# Substitutions in a nanobody against a DUF559 protein

Our target is a bacterial DUF559 domain-containing protein.

Target sequence: MVGELGFIPEYRFDEKRRWRFDFANPELRIAIEIEGGVWTHGRHTRAIGYRNDIEKYNSATIAGWRVLRFLPEELSTTRPLMMINQLIQQL

Starting nanobody, numbered sequentially along the chain: QVQLVESGGGLVQAGGSLRLSCAASGRTISRYIVGWFRQAPGKEREFVAAISASGGRTYYADSVKGRFTISRDNAKNTVYLQMNSLKPEDTAVYYCAAVNISYRGGTASWYLYWGQGTQVTVSS

Every structure and outcome here is a model-based prediction, and none has been tested at the bench.

## 1. S52D/Y103S

We begin with the nanobody's S52, in CDR2, which hydrogen-bonds to target E10, and Y103, in CDR3, which rests against target F7, L28 and I88. In simulations of the complex, S52D/Y103S is predicted to bind far less favorably than its parent, the starting design.

No reliable pose emerges. Aspartate may repel E10 and serine may leave a hydrophobic patch uncovered, but we cannot separate the two.

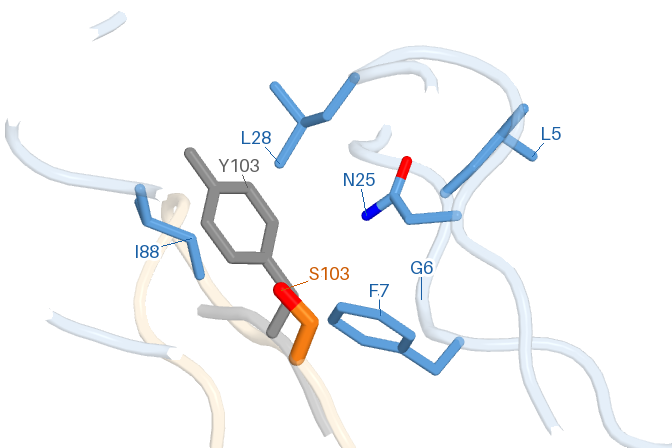
Y103S near target F7, L28 and I88, with the old side chain gray, the new one orange and target residues blue. These views use one predicted model apiece and draw its polar contacts as dashes; the text follows the consensus of the predictions, so the two can differ.

## 2. Y59F/Y111V

In CDR2, Y59 hydrogen-bonds to target D22 and lies against I34, G36, G37 and P72. Y111, in CDR3, has no lasting contact. With Y59F/Y111V, predicted affinity rises, and this variant becomes the parent.

F59 gives up the hydrogen bond but keeps much the same seat, while V111 makes no steady contact. Nanobody I33 and V99 now reach target L75. Nanobody R57 loses a salt bridge to target E33, but also escapes the like charge of target K56. Either substitution could be responsible.

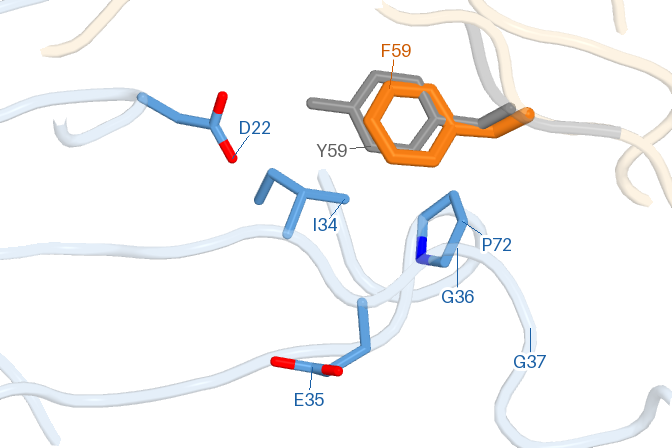
Y59F beside target D22, I34, G36 and P72.

## 3. F59Y/G105S

Now F59, lying against target I34, E35, G36 and P72, returns to tyrosine, while G105, a CDR3 residue with no steady contact, becomes serine. Computed affinity following F59Y/G105S turns out lower, so the parent stays.

The bond to target D22 returns, as does R57's position near target E33 and K56, and nanobody S54 loses its backbone bond to target E10. Both comparisons suggest the hydroxyl is no asset, although neither isolates it.

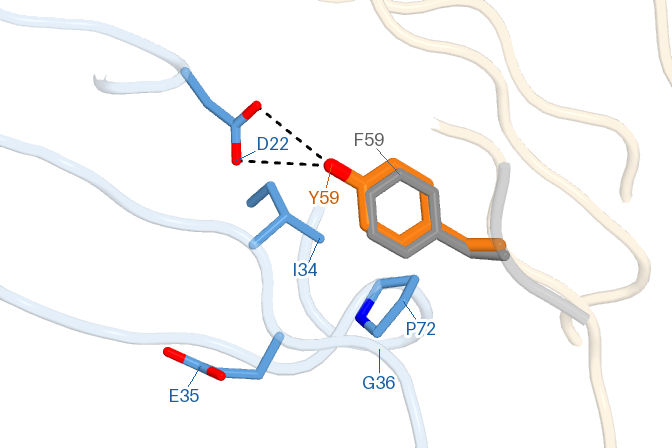
F59Y beside target D22, I34, E35 and P72.

## 4. Y103M/L112Y

Both positions are in CDR3: Y103 covers target G6, F7, L28 and I88, and L112 touches target S76. The Y103M/L112Y variant's predicted affinity is far lower than the parent's.

The model cannot place it with confidence. Flexible methionine may be a poor stand-in for a flat ring, or tyrosine may crowd S76.

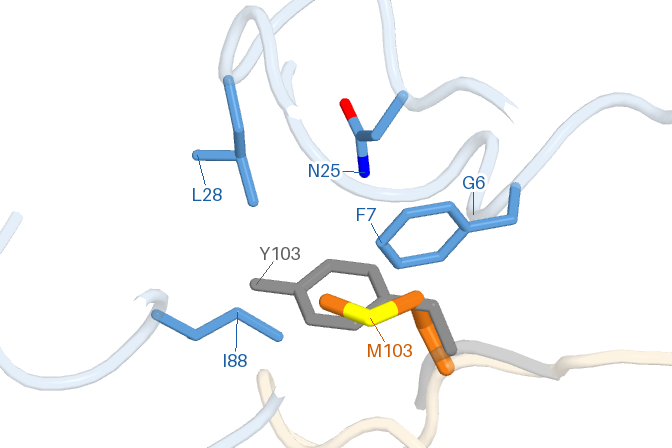
Y103M near target G6, F7, L28 and I88.

## 5. I33H/S109T

I33, in CDR1, sits against target F23 and L75, while S109, in CDR3, just grazes target L81. When we assess I33H/S109T, its modelled binding is weaker than the parent's.

H33 keeps F23 and gains a hydrogen bond to target D22, but both it and nanobody V99 lose L75. T109 still only grazes L81. The new polar contact may not repay the cost of burying histidine beside a hydrophobic surface.

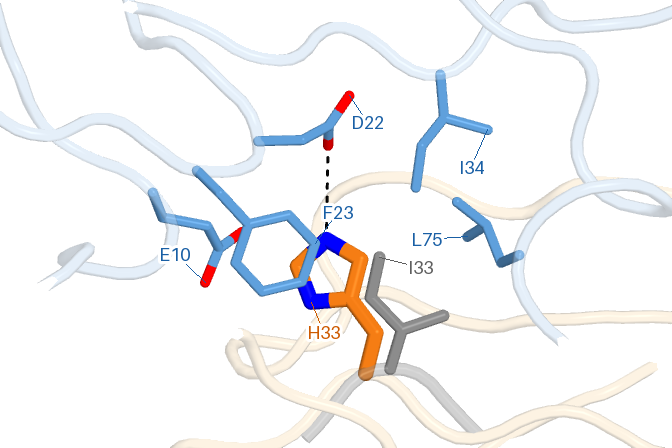
I33H among target D22, F23 and L75.

## 6. A53M/I101E

A53, in CDR2, touches target E10 and bonds to it through the backbone. I101, in CDR3, nestles against target F7 and F23. The predicted affinity conferred by A53M/I101E trails the parent's by a wide margin.

We get no dependable complex. Burying a charge against two phenylalanines is probably costly, though methionine's bulk could also contribute.

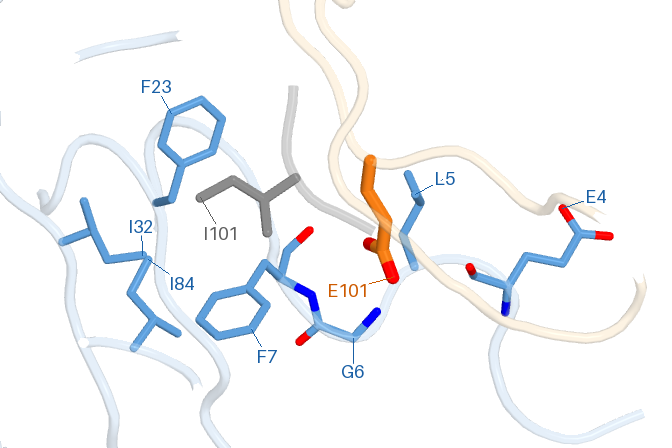
I101E laid onto the parent's pose, near target F7, F23 and I32.

## 7. S54V

Here we have a single substitution. S54, in CDR2, hydrogen-bonds to target E10 through both backbone and side chain. In simulations, S54V is predicted to bind less favorably than the parent.

Valine still touches E10, but both bonds are gone, and nanobody W110 loses contact with target S76. The carboxylate apparently needs a hydrogen-bond donor, which valine's side chain cannot supply.

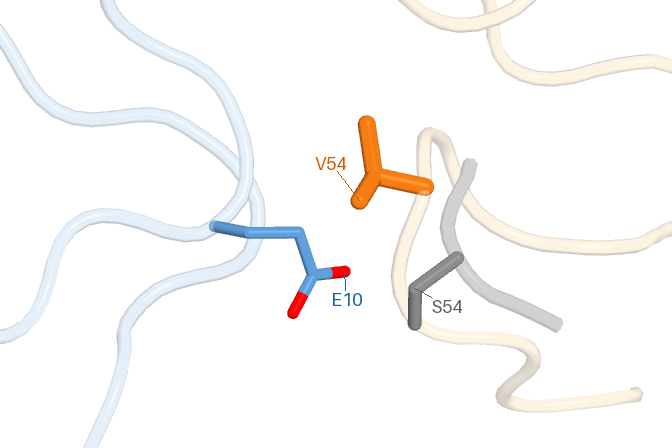
S54V next to target E10.

## 8. A53R/L112Q

We return to nanobody A53, backbone-bonded to target E10, and L112, resting on target S76. With A53R/L112Q, computed affinity falls sharply.

You might expect arginine to pair with E10, yet no trustworthy pose appears. Position 53 may have no room for a long side chain, as with methionine, but the loss of L112 could matter too.

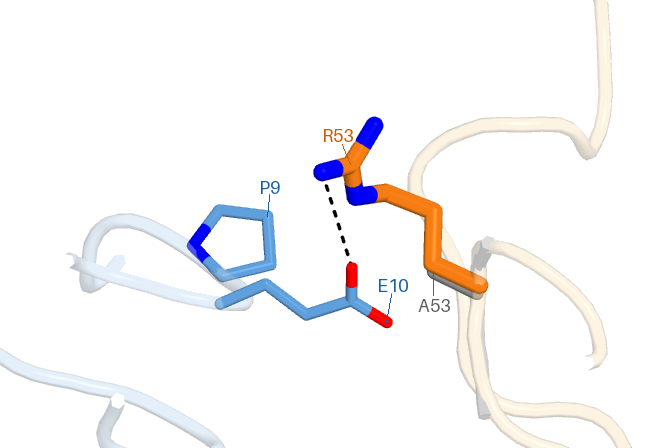
A53R beside target P9 and E10.

## 9. Y103S/W110L

This variant replaces two CDR3 aromatics. Y103 covers the patch around target F7, while W110 lies across target L75, S76, P80 and L81 and hydrogen-bonds to the T77 backbone. Predicted affinity following Y103S/W110L turns out far lower.

The binding mode becomes uncertain. Shrinking both side chains presumably exposes too much hydrophobic surface, and leucine cannot replace the indole's hydrogen bond.

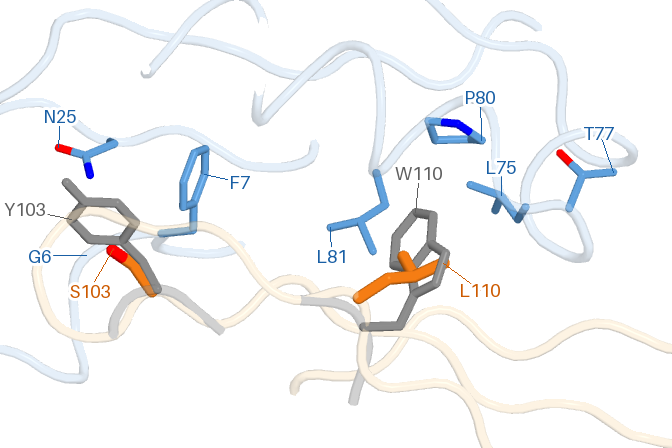
Y103S and W110L near target F7, L75, T77, P80 and L81.

## 10. N100G

N100, in CDR3, only brushes target F23. The N100G variant's modelled affinity is higher than the parent's, and we carry it forward.

Glycine itself merely skims target L5 and F23, so look at CDR1. R27 gains a salt bridge to target E4, and Y32 bonds to E4 and leans on L5, although I33 loses target L75. Removing the side chain seems to let the target's N-terminal segment settle against the nanobody.

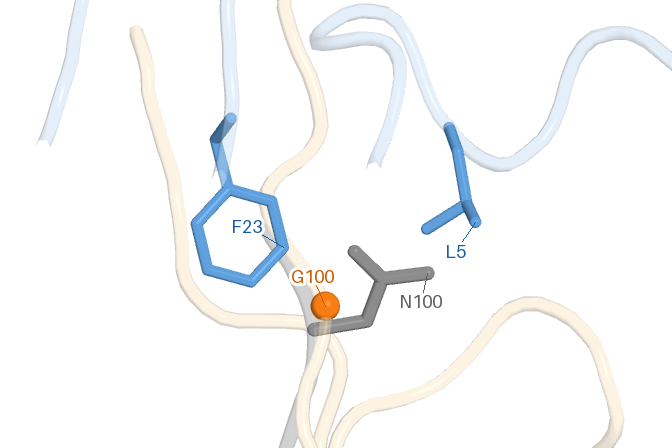
N100G near target L5 and F23.

## 11. T28S/G56S

T28, in CDR1, has no steady contact, and G56, in CDR2, makes backbone hydrogen bonds with target T40. Assessing T28S/G56S, we find predicted binding roughly on par with the parent's, and we keep the parent.

S56 preserves those bonds and adds contact with target W39, while S28 stays clear of the target. Backbone pairing can evidently survive a small side chain here.

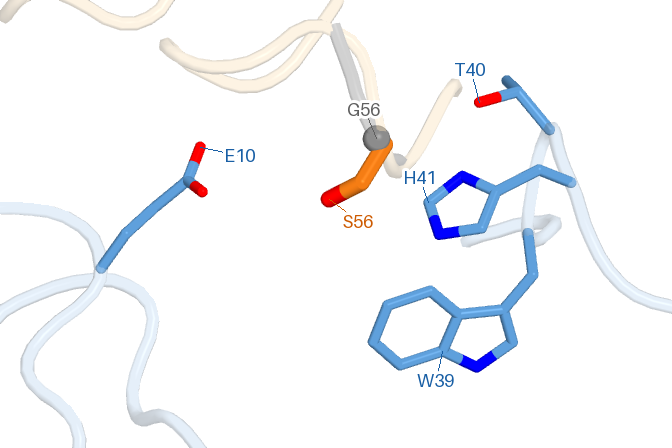
G56S beside target W39, T40 and H41.

## 12. F59L/I101A

Nanobody F59 lies along target I34 through G37 and against P72. I101 touches target F7 and F23, and now also pairs its backbone with G6 and F7. The computed affinity conferred by F59L/I101A falls far short of the parent's.

The model finds no convincing arrangement. Both replacements remain hydrophobic, so the likely problem is lost size and shape at one or both sites.

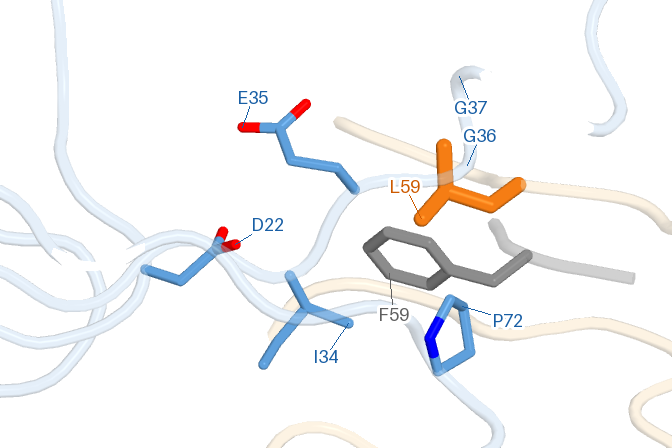
F59L near target I34, E35, G36, G37 and P72.

## 13. G55V/G100L

Next come two glycines: G55, in CDR2, whose backbone bonds to target T40, and G100, which skims target L5 and F23. In simulations, G55V/G100L is predicted to bind far less favorably than the parent.

The pose shifts, and V55 has no steady contact. L100 reaches F23, but CDR1 loses its hold on target E4 and L5. That fits the idea that position 100 needs to leave space, though valine may also distort the CDR2 turn.

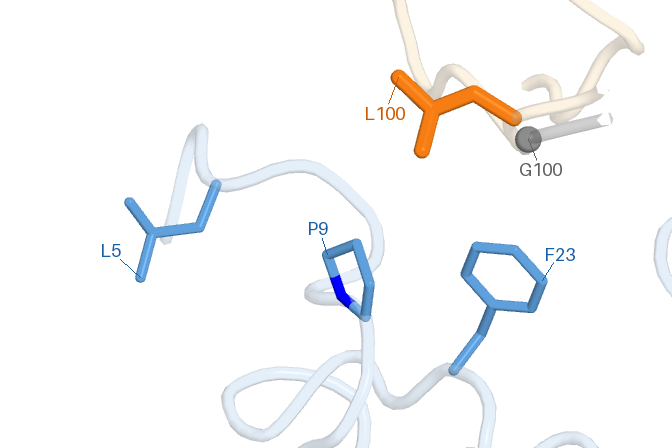
G100L near target L5, P9 and F23.

## 14. S109F/W110I

Nanobody S109 grazes target L81, while its neighbor W110 spans target L75 to L81 and bonds to the T77 backbone. With S109F/W110I, predicted affinity drops steeply.

No pose is well supported. A ring one position earlier apparently cannot make up for the tryptophan, and it may itself get in the way.

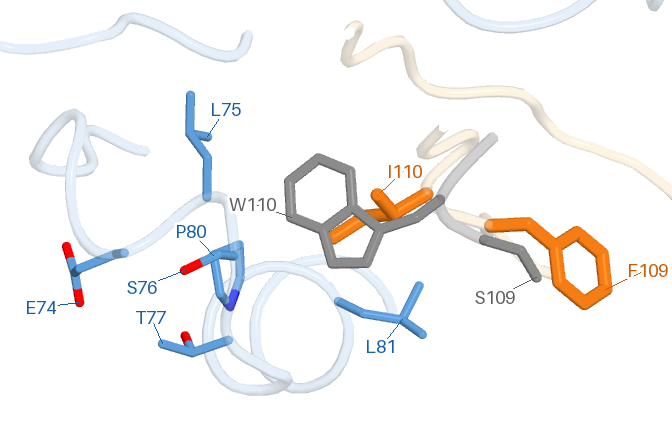
S109F and W110I near target L75, T77, P80 and L81.

## 15. F59W/G106L

Nanobody F59 rests on target I34 through G37 and P72, while G106, in CDR3, lightly touches target N85, I88 and Q89. Computed affinity following F59W/G106L turns out higher, giving us a new parent.

W59 extends to target D22 and hydrogen-bonds to the backbone at I34 and E35. L106 only brushes N85 and I88, and nanobody A53 loses its backbone bond to target E10. The indole, with its broader face and NH donor, is the likelier source of the gain, but it is not tested alone.

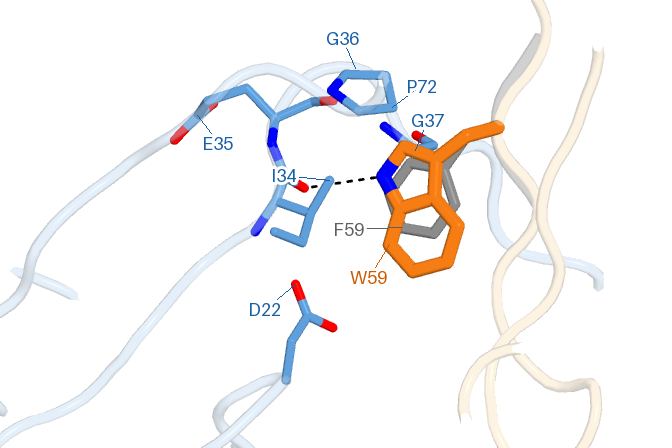
F59W against target D22, I34, E35, G36 and P72.

## 16. I101L/W110L

Nanobody I101 pairs with the backbone of target G6 and F7 and contacts F7 and F23, while W110 holds the patch from target L75 to L81. The I101L/W110L variant's predicted affinity is lower than the parent's.

L101 keeps both phenylalanines and reaches target I84, but loses the backbone pairing. L110 only grazes L75 and L81, and nanobody Y32 lets go of target E4 and L5. So leucine at 110 can permit a pose, but it seems too small to fill the site.

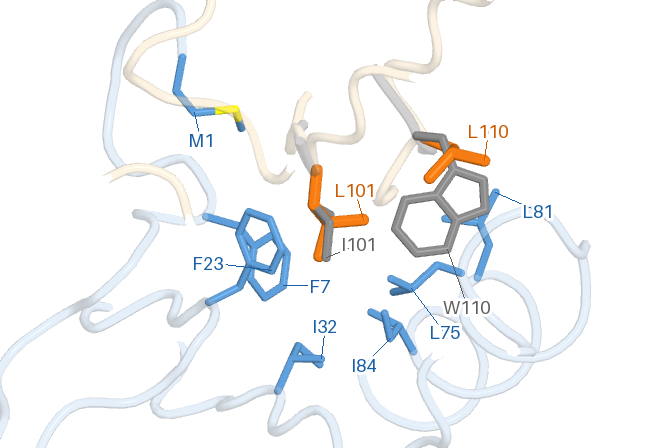
I101L and W110L near target F7, F23, L75, L81 and I84.

## 17. Y103H/R104P

In CDR3, Y103 covers target G6, F7, L28 and I88, and R104 just reaches target G3. When we assess Y103H/R104P, its modelled binding is weaker than the parent's.

H103 retains G6 and F7 but loses L28 and I88, and P104 makes no steady contact. Nanobody Y32 releases target E4 and L5, and I101 loses its bond to target G6. The smaller ring may underfill the patch, or proline may bend the loop.

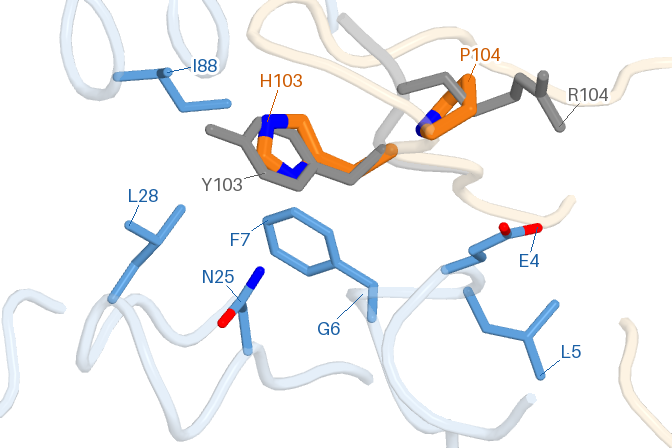
Y103H and R104P near target G6, F7, L28 and I88.

## What this target wants

The best design is variant 15, which carries Y59W/N100G/G106L/Y111V. It is predicted to bind far better than the start, with a confidently modelled interface.

Final sequence: QVQLVESGGGLVQAGGSLRLSCAASGRTISRYIVGWFRQAPGKEREFVAAISASGGRTWYADSVKGRFTISRDNAKNTVYLQMNSLKPEDTAVYYCAAVGISYRGLTASWVLYWGQGTQVTVSS

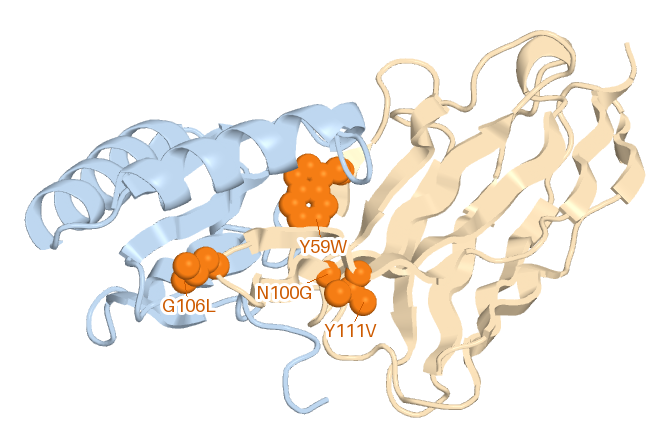
The whole final complex, with the target pale blue, the nanobody pale orange and side chains that differ from the start as orange spheres.

So what do the predictions favor? They favor large aromatics at three nanobody positions: W59 along target I34 through G37, Y103 over target F7, L28 and I88, and W110 on the patch from target L75 to L81. Isoleucines at 33 and 101 suit target F23.

In CDR2, they favor the serine donors at 52 and 54 for target E10, with R57 paired to target D22 and the backbone bonded to target V38 and T40. They favor glycine at 100, apparently making room for target E4 and L5, which nanobody R27, Y32, V111 and Y113 engage between them in the final model.

They disfavor shrinking the aromatics, placing polar or charged groups against F23, removing the donors to E10, and adding bulk at 53, 55 or 100. Most of that evidence comes from paired substitutions, so the clearest single-position lessons from these predictions are to keep serine at 54 and to use glycine at 100.